# Nanobody variants against a DUF6984 family protein

The nanobody covered a patch of beta strands and neighbouring loops on its target, a DUF6984 family protein from Acetobacteraceae. A structure prediction model produced all structures and binding outcomes described here; none was measured.

Target sequence: MRIINNYELYFCKILYSAIPMSMDVSGNQFVWVVNQEMGSIRADYCTIYSPVHAVSTCETKDIDETPVVITLLLTKKNKFGELDFWKVNDEPIKNFFYLMENVEGSKNR

Starting nanobody sequence: QLQLVESGGGLVQAGGSMRLSCAASGSISDDIMGWHRQAPGKQRELVAAILFVYTGYDDSVKGRFTISRDNTKNTVYLQMNSLKVEDTAVYYCARSPLGSFNGWYWGQGTQVTVSS

Predicted complex (target, then binder):
């Protein structure tokens, strides 16, 4: 468990901008890393079994130019739940900081 | 437990086309869905995957194969064009739900045989 980092918070800001809810995650948020290869995170008040639902997505690309889909998921109470990273070839993300360079606009789900 | 049932495989001549279907027993709208294949003596490999409107392909099939989904029918498709003998394999529909830690859940597979 650790505090949310800057690139994770950057994507939360983008993904929350596409939905009518106020962003309830800040630089003080504790998170679990729930996927080491893709770097997906959950809020500390979520377990691996806590239900979440997708509300917003955006697309970027890894340093090898492979698309990466980033999804914001909320808890049943509409609090920050999970930030999901998925590289479309299902391989590990090579450079997380590079993901910020070519972000396409976020979409409401 | 959500079940995946593949169909549409069979024998086809090189250069031909084939469409595979995967029927899911429940909603797949928030799932990563994919097609993997396993040729004799080889490891299973990801061929194509889809999440929402976003798709990804193995380089060996890019431009020839197209993955799509119909969420109203809980069905995923793989359109395979310009088939080559090296595309011969058992093709598996696979599911990886968002928020899951367990990787892929597999169907039973359907054989695709490409003859020259």

Numbering runs sequentially along each chain, without an antibody scheme. The target's strands presented Thr57, Glu59, Val69, Thr71 and Trp86, and its loops added Asn89, Asp90 and Arg109. Each candidate carried one change to the template, meaning the best binder design so far.

Candidate 1 changed phenylalanine 52 to serine in CDR2, where the ring had rested against target Ala54, Thr57, Thr71 and Arg109. It was predicted to bind far worse. The model could not place it confidently, probably because a small polar side chain could not replace such a broad surface.

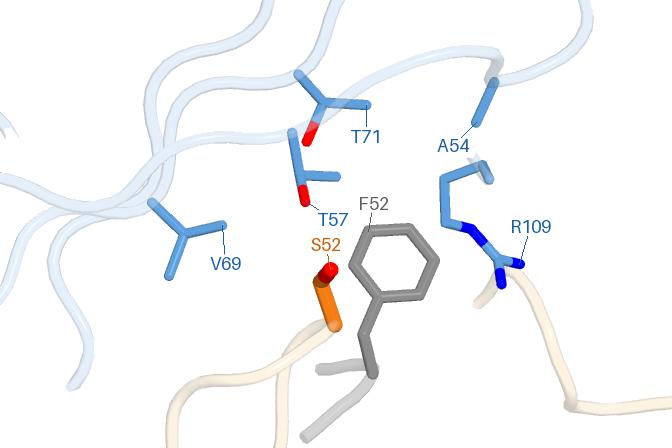
Phenylalanine 52 (gray) to serine (orange), overlaid on the template's pose, with target Ala54, Thr57, Val69, Thr71 and Arg109 in blue. Only one of the repeated predictions is pictured each time, with dashes for its possible hydrogen bonds; some don't hold up in repeat predictions, and the text doesn't count them.

Candidate 2 changed serine 29 to isoleucine at a CDR1 position that grazed target Arg109. Predicted binding was essentially unchanged, and serine stayed. Isoleucine made the same glancing contact, suggesting a peripheral position.

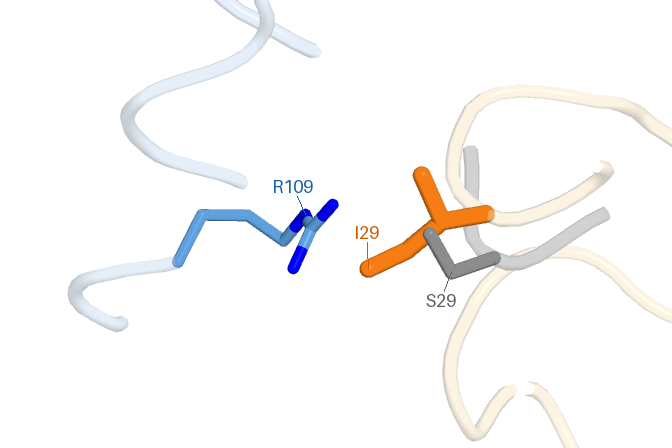
Serine 29 to isoleucine, with target Arg109.

Candidate 3 changed isoleucine 50 to leucine in CDR2, at the fringe of target Trp86. It was predicted to bind about as well and was not adopted. Leucine remained marginal, and new contacts elsewhere, binder Leu98 with target Asp84 and binder Asn102 with target Asn35, brought no evident benefit.

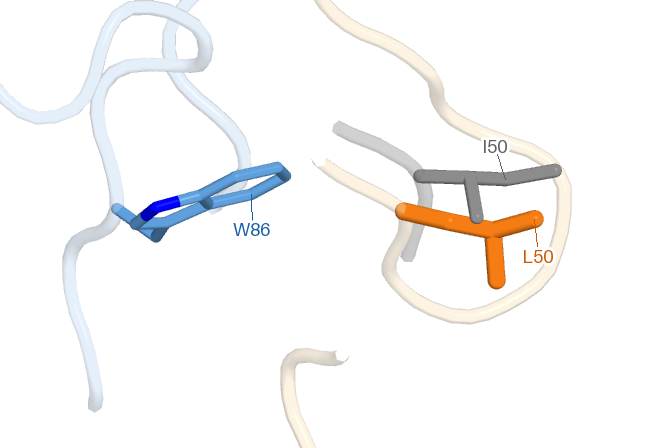
Isoleucine 50 to leucine, with target Trp86.

Candidate 4 changed leucine 98 to phenylalanine in CDR3, where leucine only brushed target Thr71, Leu73 and Asp84. Predicted binding held level, so leucine remained. The ring packed against all three, but the cost of covering a charged aspartate may have offset the added contact.

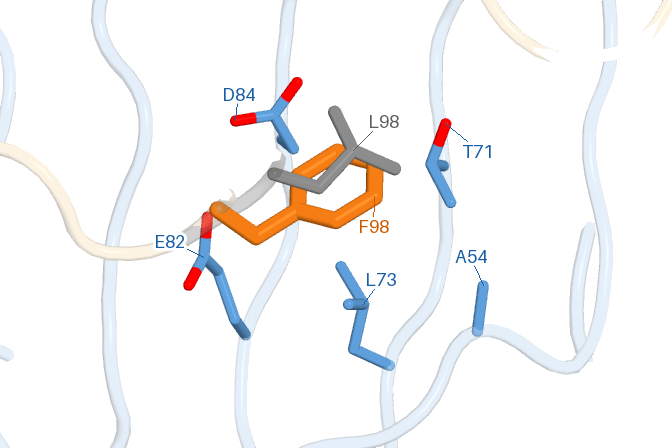
Leucine 98 to phenylalanine, with target Thr71, Leu73 and Asp84.

Candidate 5 changed tyrosine 54 to valine in CDR2. Tyrosine had hydrogen-bonded to target Thr57 and lain against it, Glu59 and Val69. This candidate was predicted to bind better and became the template. Valine gave up Thr57 but kept the other two, while binder Phe52 gained contact with target Val69. The smaller side chain may have let the loop settle more snugly.

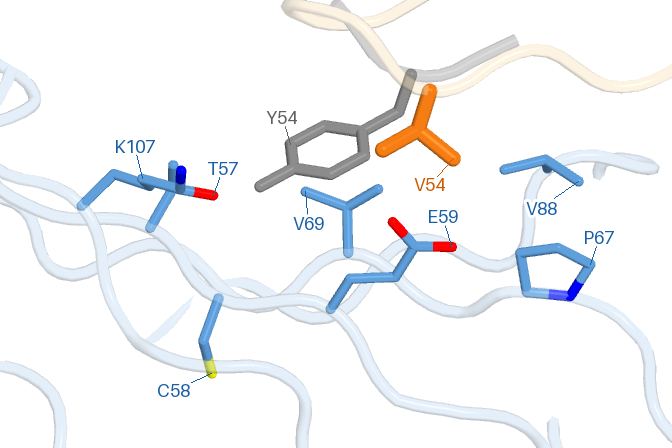
Tyrosine 54 to valine, with target Thr57, Glu59 and Val69.

Candidate 6 changed glycine 56 to proline in CDR2, where glycine just reached target Val88. The model predicted worse binding and found no reliable pose. Proline restricts the backbone and adds bulk, so the site may have needed glycine's flexibility or small size.

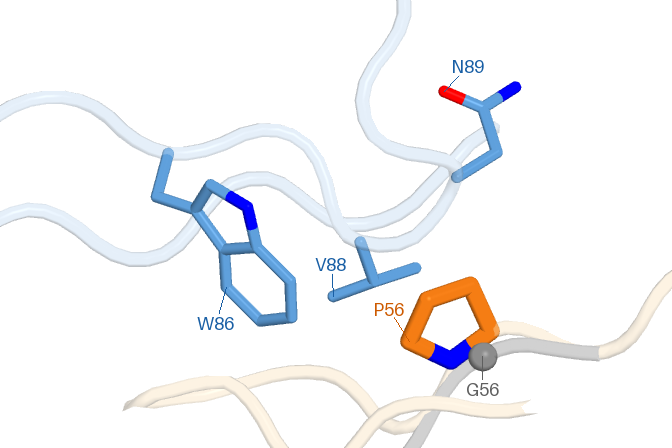
Glycine 56 to proline, overlaid on the template's pose, with target Trp86, Val88 and Asn89.

Candidate 7 changed leucine 51 to phenylalanine in CDR2, where leucine nestled against target Val69 and Trp86. It was predicted to bind far worse, and its placement was uncertain. The ring, though hydrophobic, was probably too bulky for that space.

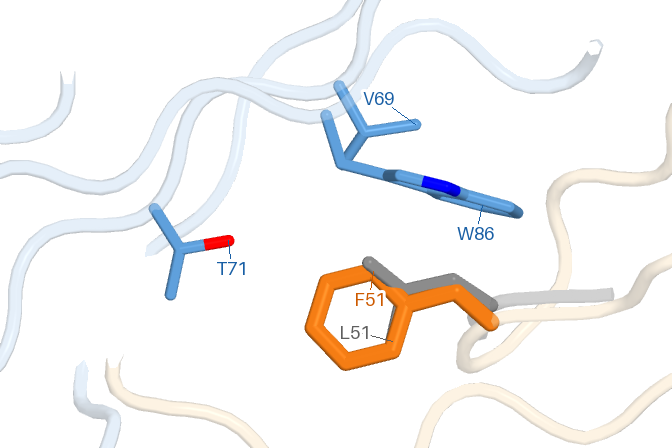
Leucine 51 to phenylalanine, with target Val69, Thr71 and Trp86.

Candidate 8 changed serine 96 to arginine at a CDR3 position with no consistent target contact. Better binding was predicted, and Arg96 joined Val54 in the template. Arginine formed a salt bridge with target Asp90, its long, positive side chain apparently reaching a partner that serine could not.

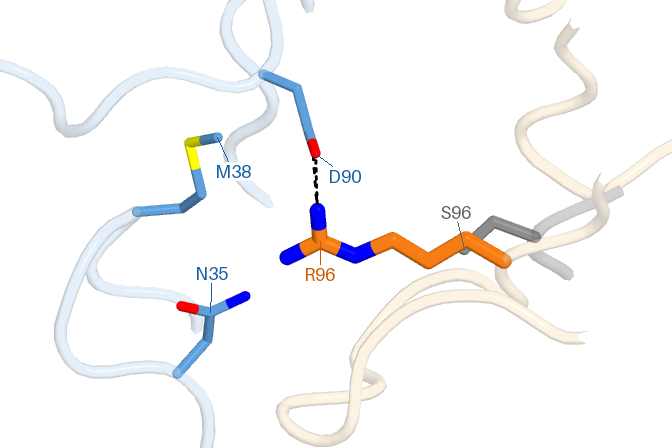
Serine 96 to arginine, with target Asn35, Met38 and Asp90.

Candidate 9 changed arginine 96 to leucine, replacing the residue paired with target Asp90. It was predicted to bind far worse. No dependable pose emerged, plausibly because leucine offered the carboxylate neither a charge nor a hydrogen bond.

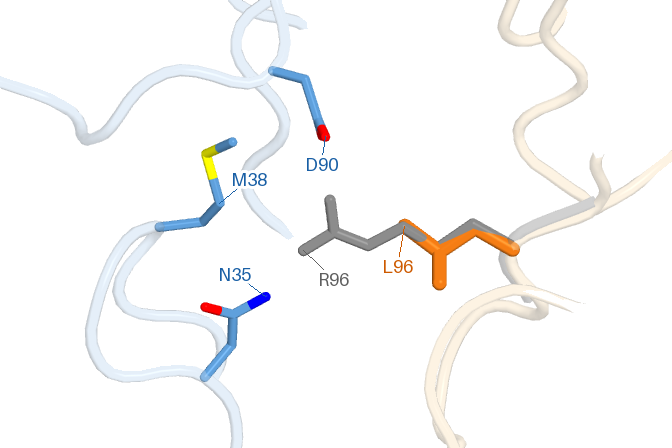
Arginine 96 to leucine, overlaid on the template's pose, with target Asn35, Met38 and Asp90.

Candidate 10 changed leucine 51 to isoleucine at the contact with target Val69 and Trp86. The prediction was for far worse binding, with no convincing placement. The two side chains are isomers, so the position of the branch seemed to matter even when size and hydrophobicity were preserved.

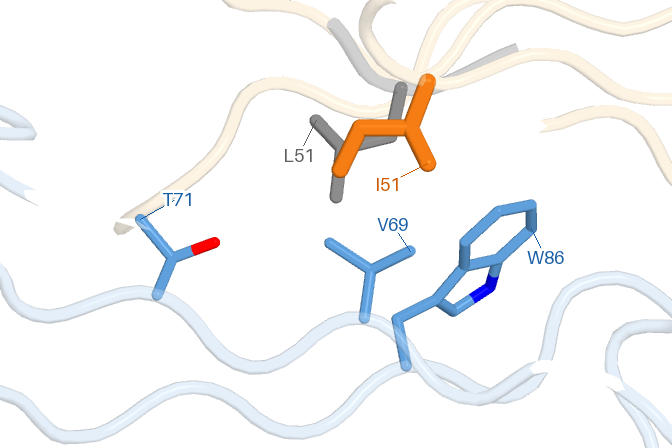
Leucine 51 to isoleucine, with target Val69, Thr71 and Trp86.

Candidate 11 changed isoleucine 32 to methionine in CDR1, where isoleucine leaned on target Trp86. It was predicted to bind far worse and could not be positioned reliably. A longer, more flexible chain may have supported the tryptophan ring less well than a compact, branched one.

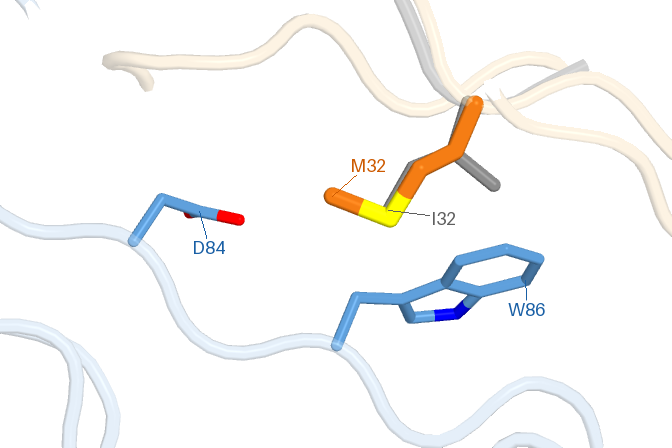
Isoleucine 32 to methionine, with target Asp84 and Trp86.

Candidate 12 changed leucine 51 to glutamate, again at the contact with target Val69 and Trp86. Predicted binding was far worse, and the pose was uncertain. Burying a negative charge against these nonpolar side chains was probably costly.

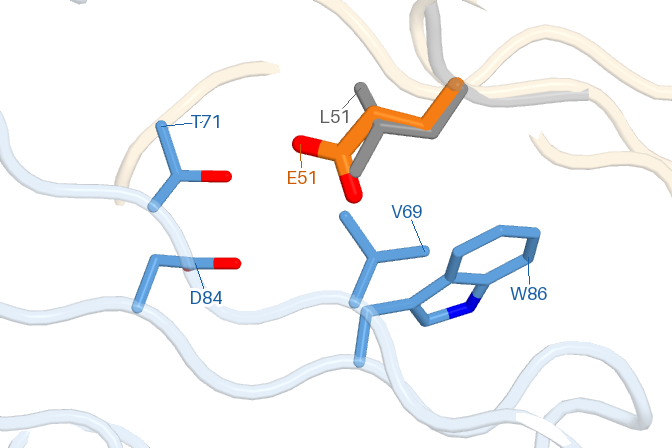
Leucine 51 to glutamate, overlaid on the template's pose, with target Val69, Thr71, Asp84 and Trp86.

Candidate 13 changed serine 100 to tyrosine in CDR3, where serine had a backbone hydrogen bond with target Asn35. It was predicted to bind better, and Tyr100 was carried forward with Val54 and Arg96. Tyrosine made no persistent contact with the target, so its contacts did not explain the gain. An effect on the loop's shape was one possibility.

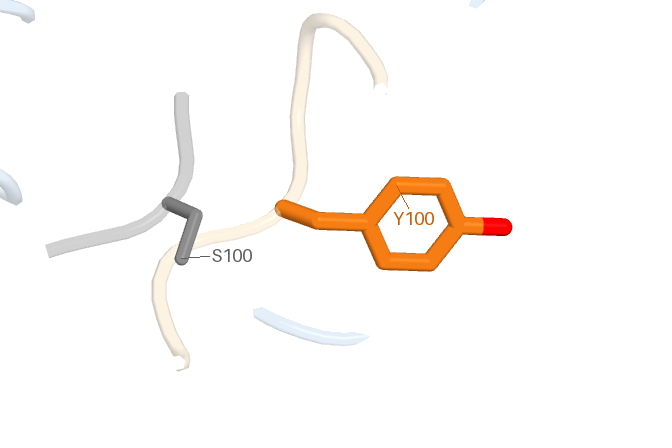
Serine 100 to tyrosine, with no target residue near enough to draw.

Candidate 14 changed glycine 56 to arginine at the faint contact with target Val88. Far worse binding was predicted. Arginine packed against Val88, but binder Leu46 lost target Asn89, and binder Phe52 and Val54 both lost target Val69. Making room for it seemed to displace the nanobody, consistent with the preference for glycine suggested by proline.

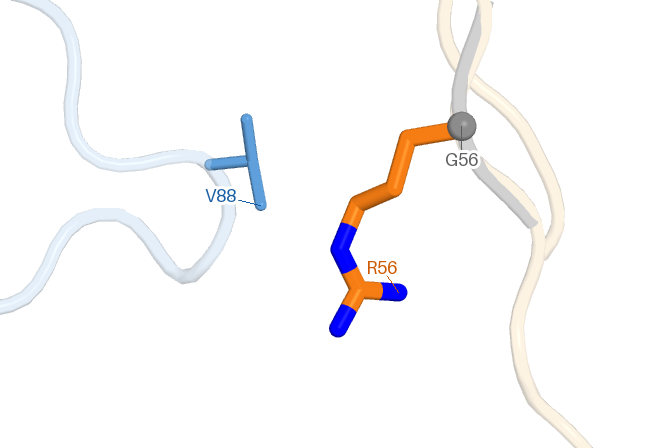
Glycine 56 to arginine, with the template overlaid on the new pose beside target Val88.

Candidate 15 changed isoleucine 32 to methionine against target Trp86, this time on the template containing Tyr100. It too was predicted to bind far worse. Methionine kept the Trp86 contact and binder Trp104 gained one with the same residue, so the contacts alone did not account for the loss. Isoleucine's shape and rigidity remained a plausible reason.

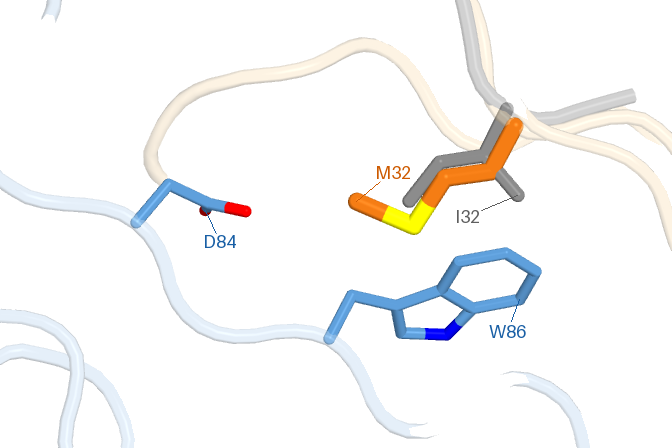
Isoleucine 32 to methionine, with target Asp84 and Trp86.

Candidate 16 changed aspartate 30 to valine in CDR1, where aspartate formed a salt bridge with target Arg109. This candidate was predicted to bind worse. Valine only skimmed target Ala54, which probably did little to replace the charge pair.

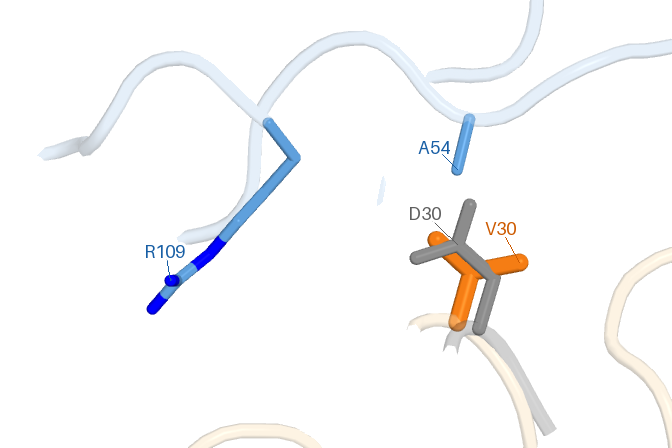
Aspartate 30 to valine, with target Ala54 and Arg109.

Candidate 17 changed leucine 98 to methionine; in this template, leucine sat against target Thr71. The model predicted far worse binding. Methionine reached target Leu73 and Asp84 as well as Thr71, leaving the decline unexplained. As with phenylalanine on the starting template, wider contact here brought no advantage.

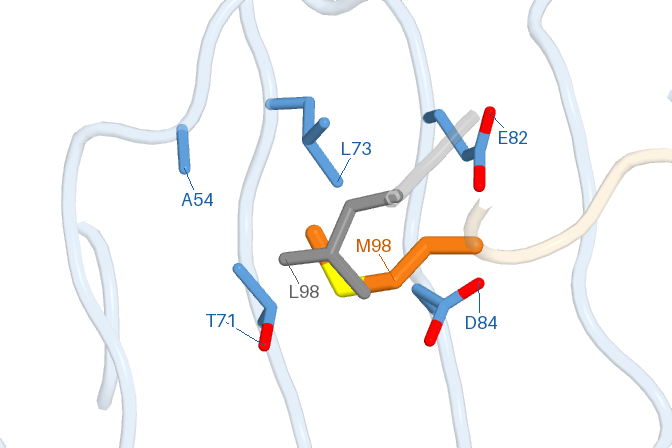
Leucine 98 to methionine, with target Thr71, Leu73 and Asp84.

Candidate 18 changed arginine 96 to isoleucine at the salt bridge with target Asp90. It was predicted to bind far worse, and the model settled on no trustworthy pose. Together with the leucine result, this suggested that hydrophobic bulk could not substitute for arginine's charge and reach.

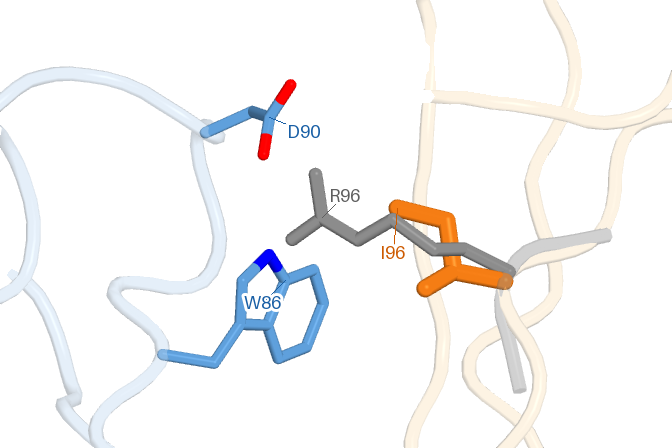
Arginine 96 to isoleucine, overlaid on the template's pose, with target Trp86 and Asp90.

The best design overall was candidate 13, which combined tyrosine 54 to valine, serine 96 to arginine and serine 100 to tyrosine. It was predicted to bind far better than the starting nanobody, with moderate confidence in the modelled interface.

Final sequence: QLQLVESGGGLVQAGGSMRLSCAASGSISDDIMGWHRQAPGKQRELVAAILFVVTGYDDSVKGRFTISRDNTKNTVYLQMNSLKVEDTAVYYCARRPLGYFNGWYWGQGTQVTVSS

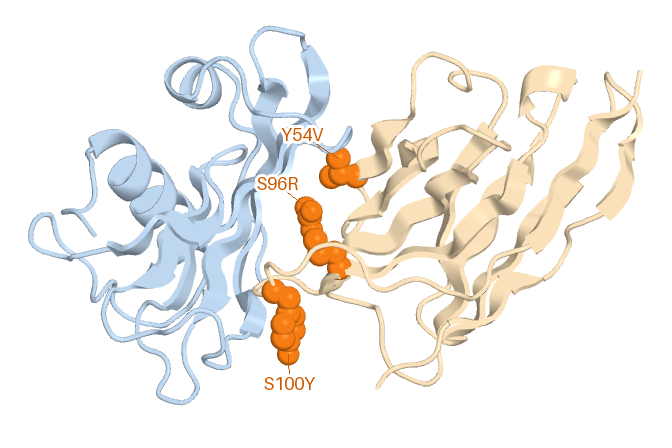
The final complex, with the target pale blue, the binder pale orange and side chains differing from the start as orange spheres.

Against this target, the predictions favored a closely fitted hydrophobic centre: binder Ile32 on target Trp86, binder Leu51 on target Val69 and Trp86, and the ring of binder Phe52 across target Thr57, Val69, Thr71 and Arg109. Around it they favored complementary charges, binder Asp30 with target Arg109 and binder Arg96 with target Asp90. They also preferred compact valine at binder position 54, glycine at 56 and, for unclear reasons, tyrosine at 100. Binder Leu46, Ala49, Phe101 and Trp104 contacted the target in the final model but were never varied.

The predictions disfavored reshaping or charging binder Leu51, replacing Phe52 with a small polar residue, placing methionine at 32 or 98, placing proline or arginine at 56, and trading either salt bridge for a hydrophobic side chain. Matching shape and charge appeared to matter more for predicted binding than simply adding contacts.